The binder, a nanobody, covers a mostly helical surface on the sporulation initiation factor Spo0A C-terminal domain-containing protein from Cuneatibacter sp. NSJ-177. This surface joins the target's first helix to a middle stretch, a late helix and the tail. Nothing here is measured: structures and outcomes alike are computed predictions.

Target sequence: MYTKLVKSVILRIAGRPTAIGYRQLTKAVTLVYQSGGTDRNLTTVIYPQIAEEMGSTPQTVARNIARAVEDCWEHGDRKNLEGIARRRLNEKPSPGELIYYIYQYCADMLDGRIKQ

Starting nanobody: QVQLVESGGGLVQAGGSLRLSCAASGYTLRNFFVGWYRQAPGKERELVAGILVADGSTYYADSVKGRFTISRDNAKNTVYLQMNSLKPEDTAVYYCAAGRLNRLPDVYWGQGTQVTVSS

Folding the sequences together gives this model.
């Protein structure tokens, strides 16, 4: 359920949702959720785990996710992006920030913490 | 505006069954996640079952797997929770909530319905 909810949310913010970086972004958010929501180091923990699972390198994973973040910002629905962040965004979020926004929004929705 | 109306709660003996309904008005639930939550006195609210209405994907808490079934009726714009083999520990106020996926951050809550399971 959590992973499918994350995918549904990503579809609402993505410009070009078929890019590999969105699949890897989904995995990154899911790994954060599985760890109980603690902020984990992207370069030493999260990206290496994705790279191992998908037969890639941490550097390639980082690049693909960074491209997905840029696509959300440049070509996606900015209103939805600000909706999941629950704040106005004056500049493109970092990969870590976007991962956290998606994680927290989806977790709060499932836990019943999002008010009308 | 989406309004959610819950029904089907009540008093039942252990081992019995109830079916809860969450009827939506004002908008179709197609682009929503719908969850059934419960809150017993002195406890935090917990997700019991959920459904992504568009594709029918479901979730169940481990404590209810095999006993509860969430389903949808798109024609009636309604989500159901079939609760079988009820136990006293299922006693709680049950809420439905709907989170709109095509326009984040919209989440809507029902008023809640009491389920009481007596031994």
């Amino acid at each position: 359920m959590y992973t499918k909810l994350v995918k549904s949310v990503i579809l609402r913010i993505a410009g070009r949702p078929t890019a590999i970086g969105y699949r890897q972004l989904t995995k990154a958010v899911t790994l954060v959720y599985q760890s109980g929501g603690t902020d984990r180091n992207l370069t030493t923990v999260i990206y290496p785990q994705i790279a191992e699972e998908m037969g890639s390198t941490p550097q390639t994973v980082a690049r693909n996710i960074a491209r997905a973040v840029e696509d959300c910002w440049e070509h996606g629905d900015r209103k939805n992006l600000e909706g999941i962040a629950r704040r106005r965004l004056n500049e493109k979020p970092s990969p870590g920030e976007l991962i956290y926004y998606i994680y927290q929004y989806c977790a709060d929705m499932l836990d019943g913490r999002i008010k009308q | 505006q989406v309004q959610l109306v819950e029904s089907g709660g009540g008093l039942v003996q252990a081992g019995g069954s109830l079916r809860l309904s969450c009827a939506a008005s004002g908008y179709t639930l197609r682009n929503f996640f719908v969850g059934w939550y419960r809150q017993a006195p002195g406890k935090e609210r917990e997700l019991v079952a959920g459904i992504l209405v568009a594709d029918g994907s479901t979730y169940y808490a481990d404590s209810v797997k095999g006993r509860f079934t969430i389903s949808r009726d798109n024609a009636k714009n309604t989500v159901y929770l079939q609760m079988n083999s009820l136990k006293p520990e299922d006693t709680a106020v049950y809420y439905c909530a709907a989170g709109r996926l095509n326009r984040l951050p919209d989440v809507y809550w029902g008023q809640g319905t009491q389920v009481t399971v007596s031994s």

Numbering runs sequentially along each chain, without an antibody scheme. Target residues Met1, Leu5, Met109, Leu110 and Ile114 offer hydrophobic surface, while Lys4 and Arg12 carry positive charge. Every mutation is in the binder, and each step is compared with the reference, the best design so far.

## Step 1: G99F and V107A

Q: In CDR3, Gly99 grazes target Met109 and Val107 rests against target Ile114. Is the G99F, V107A variant predicted to be better, worse or tied?

A: Better, and both mutations enter the reference. Phe99 lies against target Met109 and Ile114, and Ala107 keeps the Ile114 contact. The ring probably covers hydrophobic surface that glycine leaves bare, though neither mutation is tested alone.

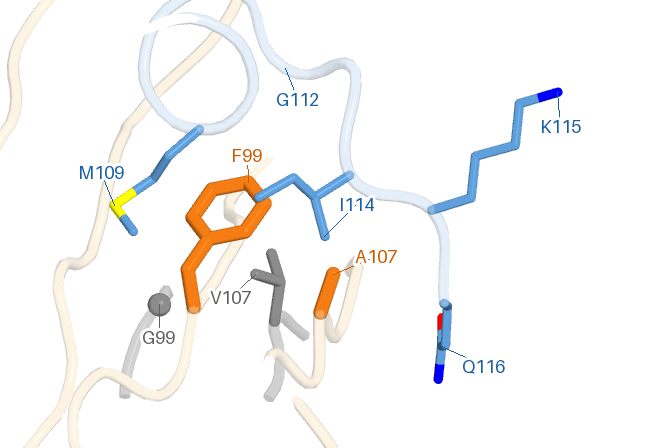
G99F and V107A near target Met109 and Ile114, with old side chains gray, new ones orange and target residues blue. Each close-up shows one of several predicted models, with close polar atoms joined by dashes; the text counts only contacts that most of the models share.

## Step 2: R103Y and L104Y

Q: Binder Arg103 brushes target Asn80, and Leu104 sits against target Gly83. Do R103Y and L104Y together help or harm predicted binding?

A: They harm it. Tyr103 reaches target Lys79, but Tyr104 only skims Gly83, and binder Trp109 loses a backbone hydrogen bond to target Gln116. Two rings may fit poorly here.

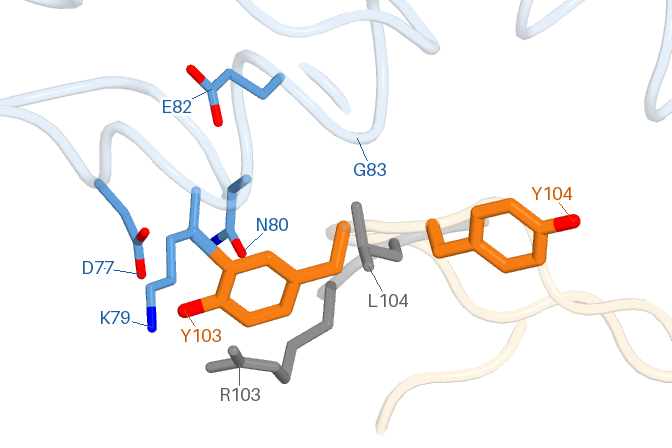
R103Y and L104Y beside target Lys79, Asn80 and Gly83.

## Step 3: Y59D

Q: Tyr59 in CDR2 contacts target Met1. How would binding shift with Y59D?

A: It is predicted to strengthen, and Asp59 joins the reference. The Met1 contact survives, while binder Asn102 regains contact with target Arg12 and Leu104 adds a backbone hydrogen bond to target Asn80. An acid may suit the target's positive amino terminus, although Asp59 shows no salt bridge.

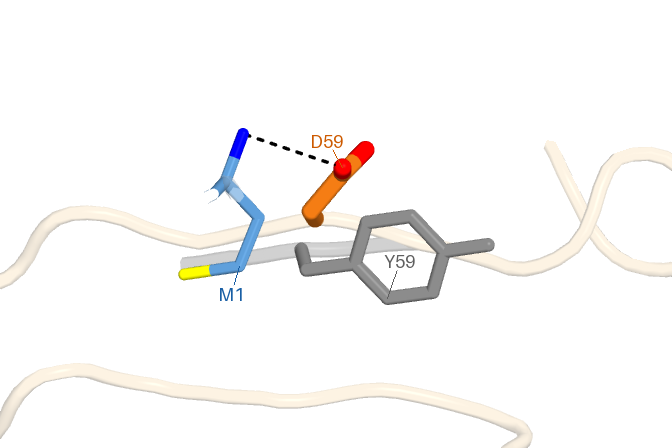
Y59D next to target Met1.

## Step 4: F33I and S57Q

Q: Binder Phe33 spans target Met1, Met109 and Leu110, and Ser57 hydrogen-bonds to target Lys4. True or false: F33I with S57Q changes predicted binding very little.

A: False; it deteriorates sharply. Ile33 reaches only Met1, and Gln57 touches Lys4 without the hydrogen bond. Lost hydrophobic coverage probably outweighs a new salt bridge from binder Asp55 to Lys4, but either mutation could contribute.

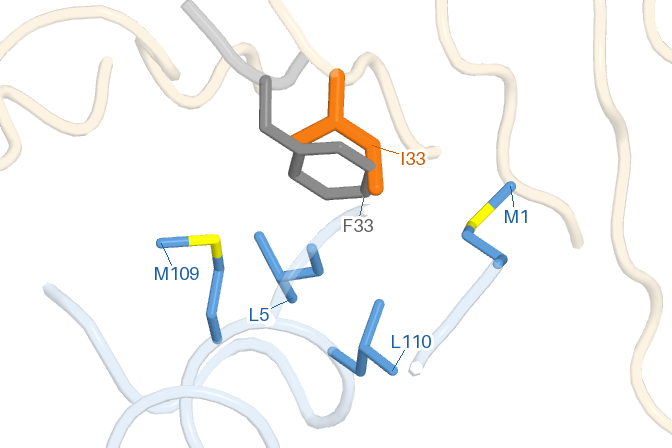
F33I among target Met1, Leu5, Met109 and Leu110.

## Step 5: A107T

Q: Binder Ala107 touches target Ile114. I need a design at least as good as the reference. Does A107T clear that bar?

A: No, it falls far short in the prediction. Thr107 still meets Ile114, but binder Leu52, Asn102 and Leu104 lose contact with target Leu5, Arg12 and Tyr105, respectively. A larger, polar side chain may shift how the binder sits.

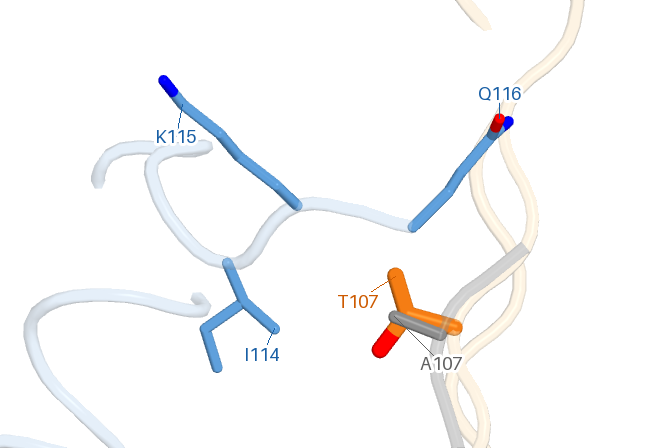
A107T beside target Ile114, Lys115 and Gln116.

## Step 6: R103Y

Q: Binder Arg103 makes only glancing contact with target Asn80. If I drop R103Y from the panel, do I miss a better binder?

A: No, drop it; predicted binding declines. Tyr103 gains a backbone hydrogen bond to Asn80, so the contacts do not explain the loss. Arginine's charge may matter near target Asp77.

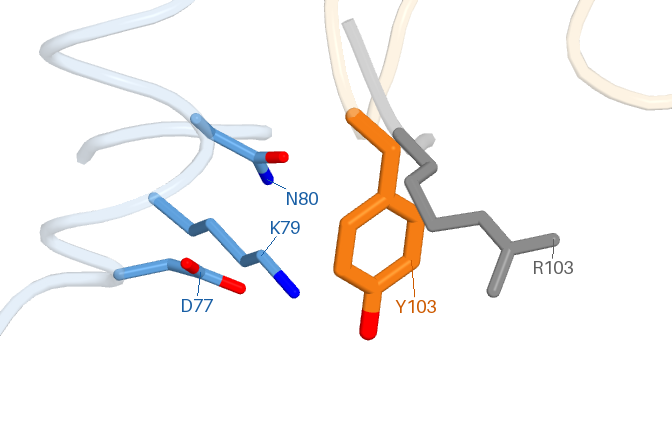
R103Y near target Asp77, Lys79 and Asn80.

## Step 7: T58V

Q: Thr58 in CDR2 just reaches target Met1. Which tag does the prediction give T58V: better, worse or tie?

A: Tie, so the reference stays. Val58 is equally peripheral, which probably makes the hydroxyl dispensable. Elsewhere, binder Arg100 gains a backbone hydrogen bond to target Tyr105 as Leu104 loses its bond to target Asn80.

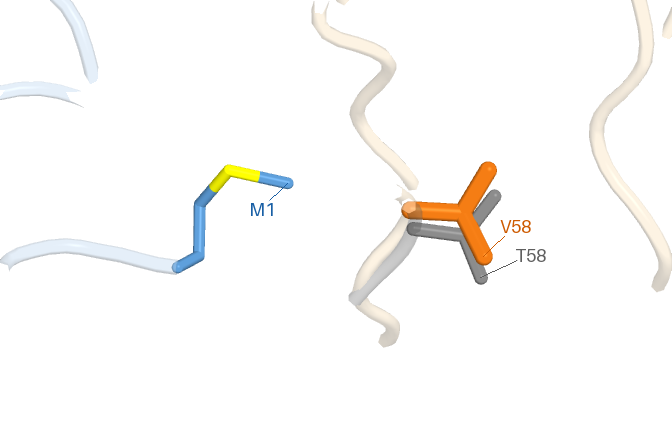
T58V near target Met1.

## Step 8: L52I and T58V

Q: Binder Leu52 lies across target Met1, Lys4 and Leu5, and Thr58 grazes Met1. Does L52I with T58V help or harm?

A: Neither, really, according to the model, and neither is kept. Ile52 meets the same target residues and Val58 stays marginal. Position 52 seems to accept either hydrophobic isomer.

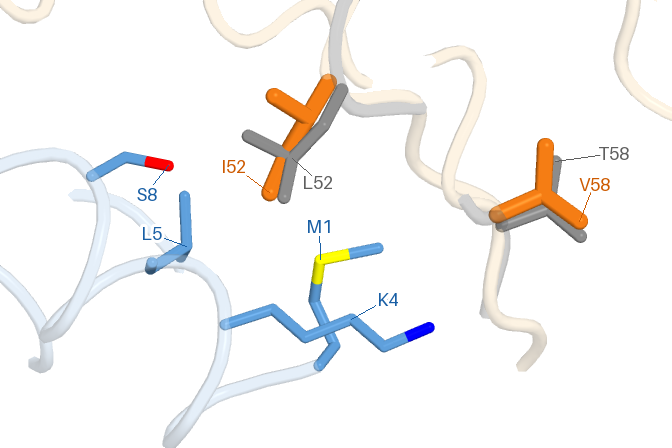
L52I and T58V by target Met1, Lys4 and Leu5.

## Step 9: N31D and R103Y

Q: Asn31 in CDR1 hydrogen-bonds to target Arg12, and binder Arg103 brushes target Asn80. What would N31D with R103Y do to binding?

A: It is expected to weaken. Asp31 forms a salt bridge with Arg12, Tyr103 hardly meets Asn80, and binder Leu104 loses its hydrogen bond there. R103Y also loses alone, so it is the likelier cause, and the new charge pair does not rescue it.

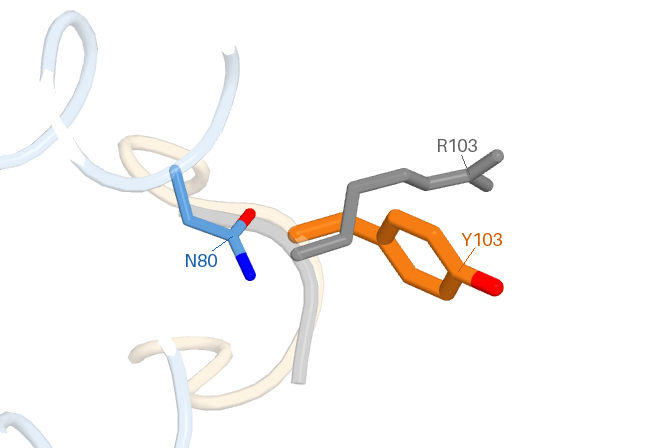
R103Y beside target Asn80.

## Step 10: G50L and A107D

Q: Binder Gly50 skims target Met1, and Ala107 rests on target Ile114. True or false: G50L with A107D leaves predicted binding nearly unchanged.

A: False; it is far worse, and the model cannot place the binder reliably. Leucine may crowd position 50, or aspartate may put a charge against hydrophobic Ile114; this step cannot separate the two.

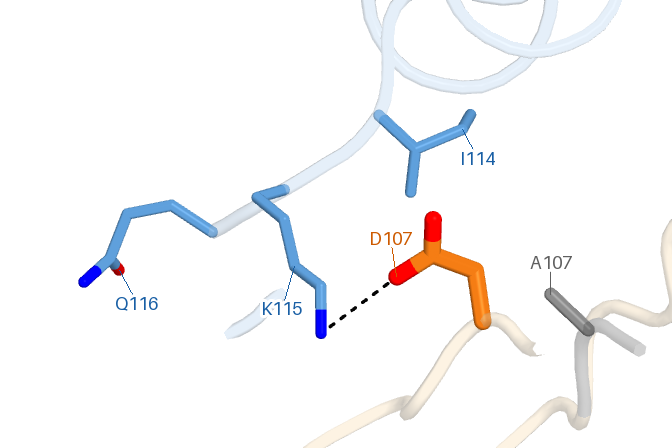
A107D with target Ile114, Lys115 and Gln116.

## Step 11: F99M and L101I

Q: Binder Phe99 covers target Met109 and Ile114. Leu101 also touches Met109, and its backbone hydrogen-bonds to target Arg12. Does F99M with L101I at least match the reference?

A: No, it is predicted to fall short. Met99 trades target Ile114 for Gly112, while Ile101 contacts target Val9, Arg12 and Met109 without the hydrogen bond. Losing either the ring's reach or that bond could be responsible.

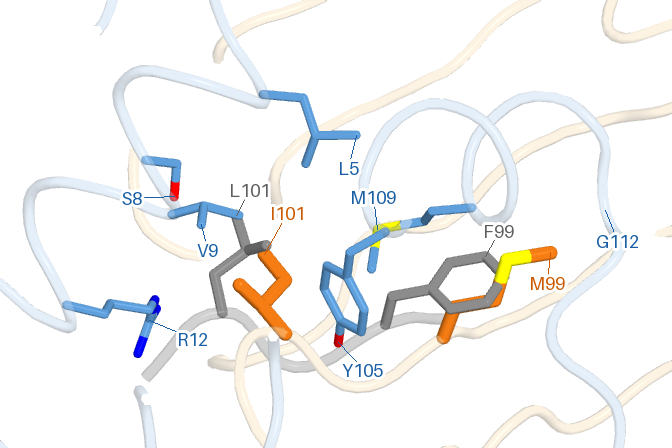
F99M and L101I among target Val9, Arg12, Met109 and Gly112.

## Step 12: A107W

Q: Binder Ala107 sets its methyl group against target Ile114. Would skipping A107W mean missing a better binder?

A: No; predicted binding falls steeply, and no trustworthy arrangement of the complex emerges. Taken with the threonine result, this suggests little spare room at position 107 in this reference.

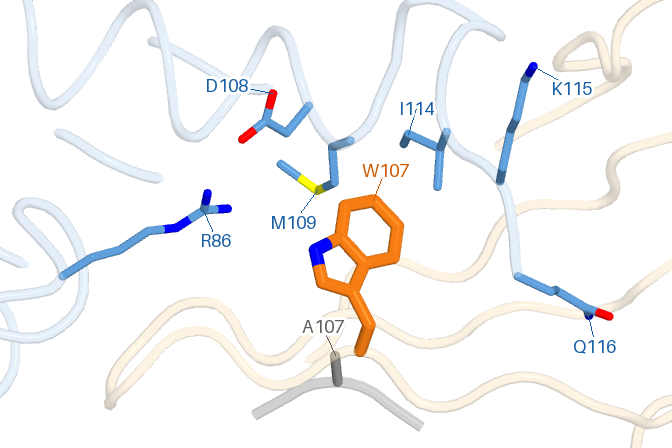
A107W near target Met109, Ile114 and Gln116.

## Step 13: P105G

Q: Pro105 in CDR3 leans on target Gly83 and Tyr105. Should P105G be tagged better, worse or tie?

A: Better, by a large predicted margin, and it becomes the reference. The backbone of Gly105 hydrogen-bonds to target Tyr105. Binder Phe33 adds target Leu5, Leu104 adds target Val9, and Asp55 forms a salt bridge with target Lys4. Glycine has the backbone NH and flexibility that proline lacks, which may let the loop settle closer.

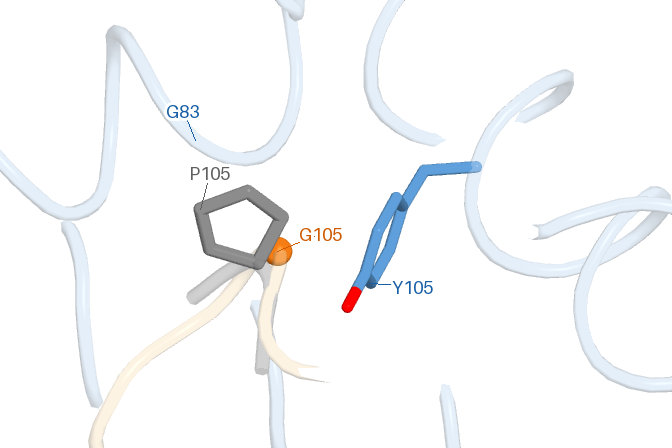
P105G beside target Gly83 and Tyr105.

## Step 14: F33W and F99L

Q: Binder Phe33 now contacts target Met1, Leu5, Met109 and Leu110, while Phe99 meets Met109 and Ile114. Do F33W and F99L help or harm?

A: They harm predicted binding greatly. Trp33 keeps only Leu5 and Met109, Leu99 trades Ile114 for target Tyr105, and binder Asp55 and Ser57 lose their bonds to target Lys4. Shape seems to matter beyond hydrophobicity, though the two effects are not separated.

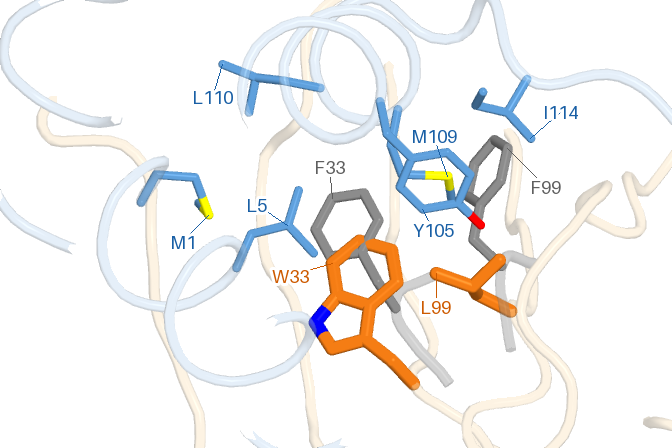
F33W and F99L among target Leu5, Tyr105, Met109 and Ile114.

## Step 15: F33S

Q: Binder Phe33 bridges target Met1 and Leu5 to Met109 and Leu110. How would binding respond to F33S?

A: It is predicted to weaken drastically, leaving the binder's position uncertain. Small, polar serine presumably cannot fill this hydrophobic junction, consistent with the poor showing of the variants carrying isoleucine or tryptophan here.

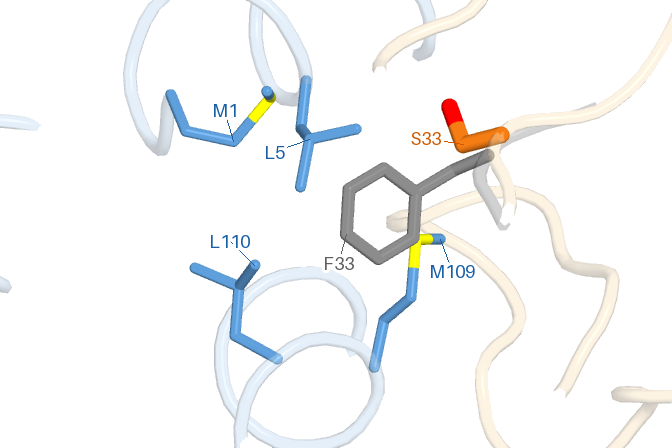
F33S laid onto the earlier design's pose, with target Met1, Leu5, Met109 and Leu110.

## Step 16: L104R

Q: Binder Leu104 nestles among target Val9, Arg12, Asn80, Ile84 and Tyr105, with a backbone hydrogen bond to Asn80. True or false: L104R has little effect on predicted binding.

A: False; it deteriorates badly. Arg104 touches only target Gly83, and binder Gly105 loses its bond to target Tyr105. This largely hydrophobic pocket beside positive Arg12 probably disfavors a long cation, and may also be too tight for the tyrosine of step 2.

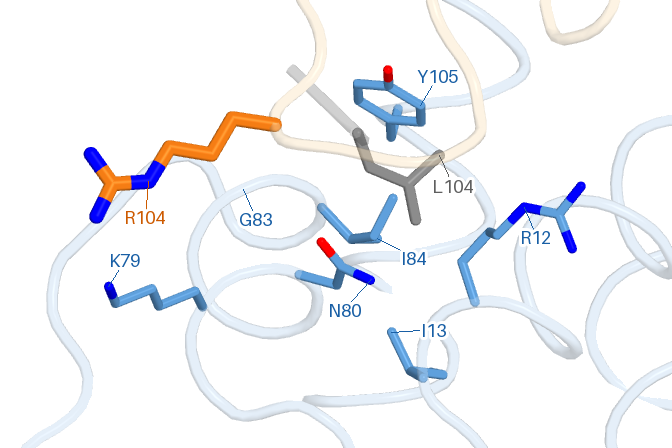
L104R among target Arg12, Asn80, Gly83, Ile84 and Tyr105.

## What this target wants

The best design comes from step 13. It carries Y59D, G99F, P105G and V107A, and is predicted to bind far better than the start, with a confidently modelled interface.

Final nanobody: QVQLVESGGGLVQAGGSLRLSCAASGYTLRNFFVGWYRQAPGKERELVAGILVADGSTDYADSVKGRFTISRDNAKNTVYLQMNSLKPEDTAVYYCAAFRLNRLGDAYWGQGTQVTVSS

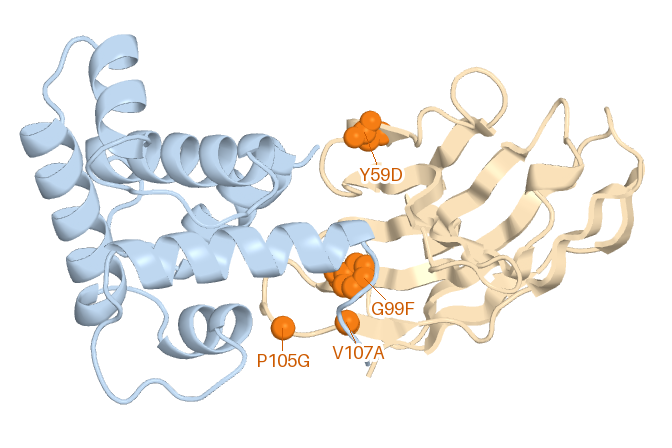
The final complex, with the target pale blue, the binder pale orange and the side chains that differ from the start as orange spheres.

The predictions favor well-fitted hydrophobic anchors: binder Phe33 between target Met1, Leu5, Met109 and Leu110; Phe99 across target Met109 and Ile114; and Leu104 among target Val9, Ile84 and Tyr105. They favor glycine at binder position 105 for its backbone hydrogen bond, and a small alanine at 107. Framework residues Tyr37, Leu47 and Trp109 extend the contact along the target's last helix and tail.

Around these anchors, the models favor polar partners: binder Asp55 and Ser57 for target Lys4, Asp59 by target Met1, and Arg103, which in the final model forms a salt bridge with target Asp77 and a hydrogen bond to Asn80. Binder positions 52 and 58 tolerate the conservative swaps tried.

The predictions argue against replacing either anchoring phenylalanine, enlarging Ala107, putting tyrosine at 103, or placing a bulky or charged side chain at 104. A new hydrogen bond or salt bridge does not by itself guarantee better predicted binding.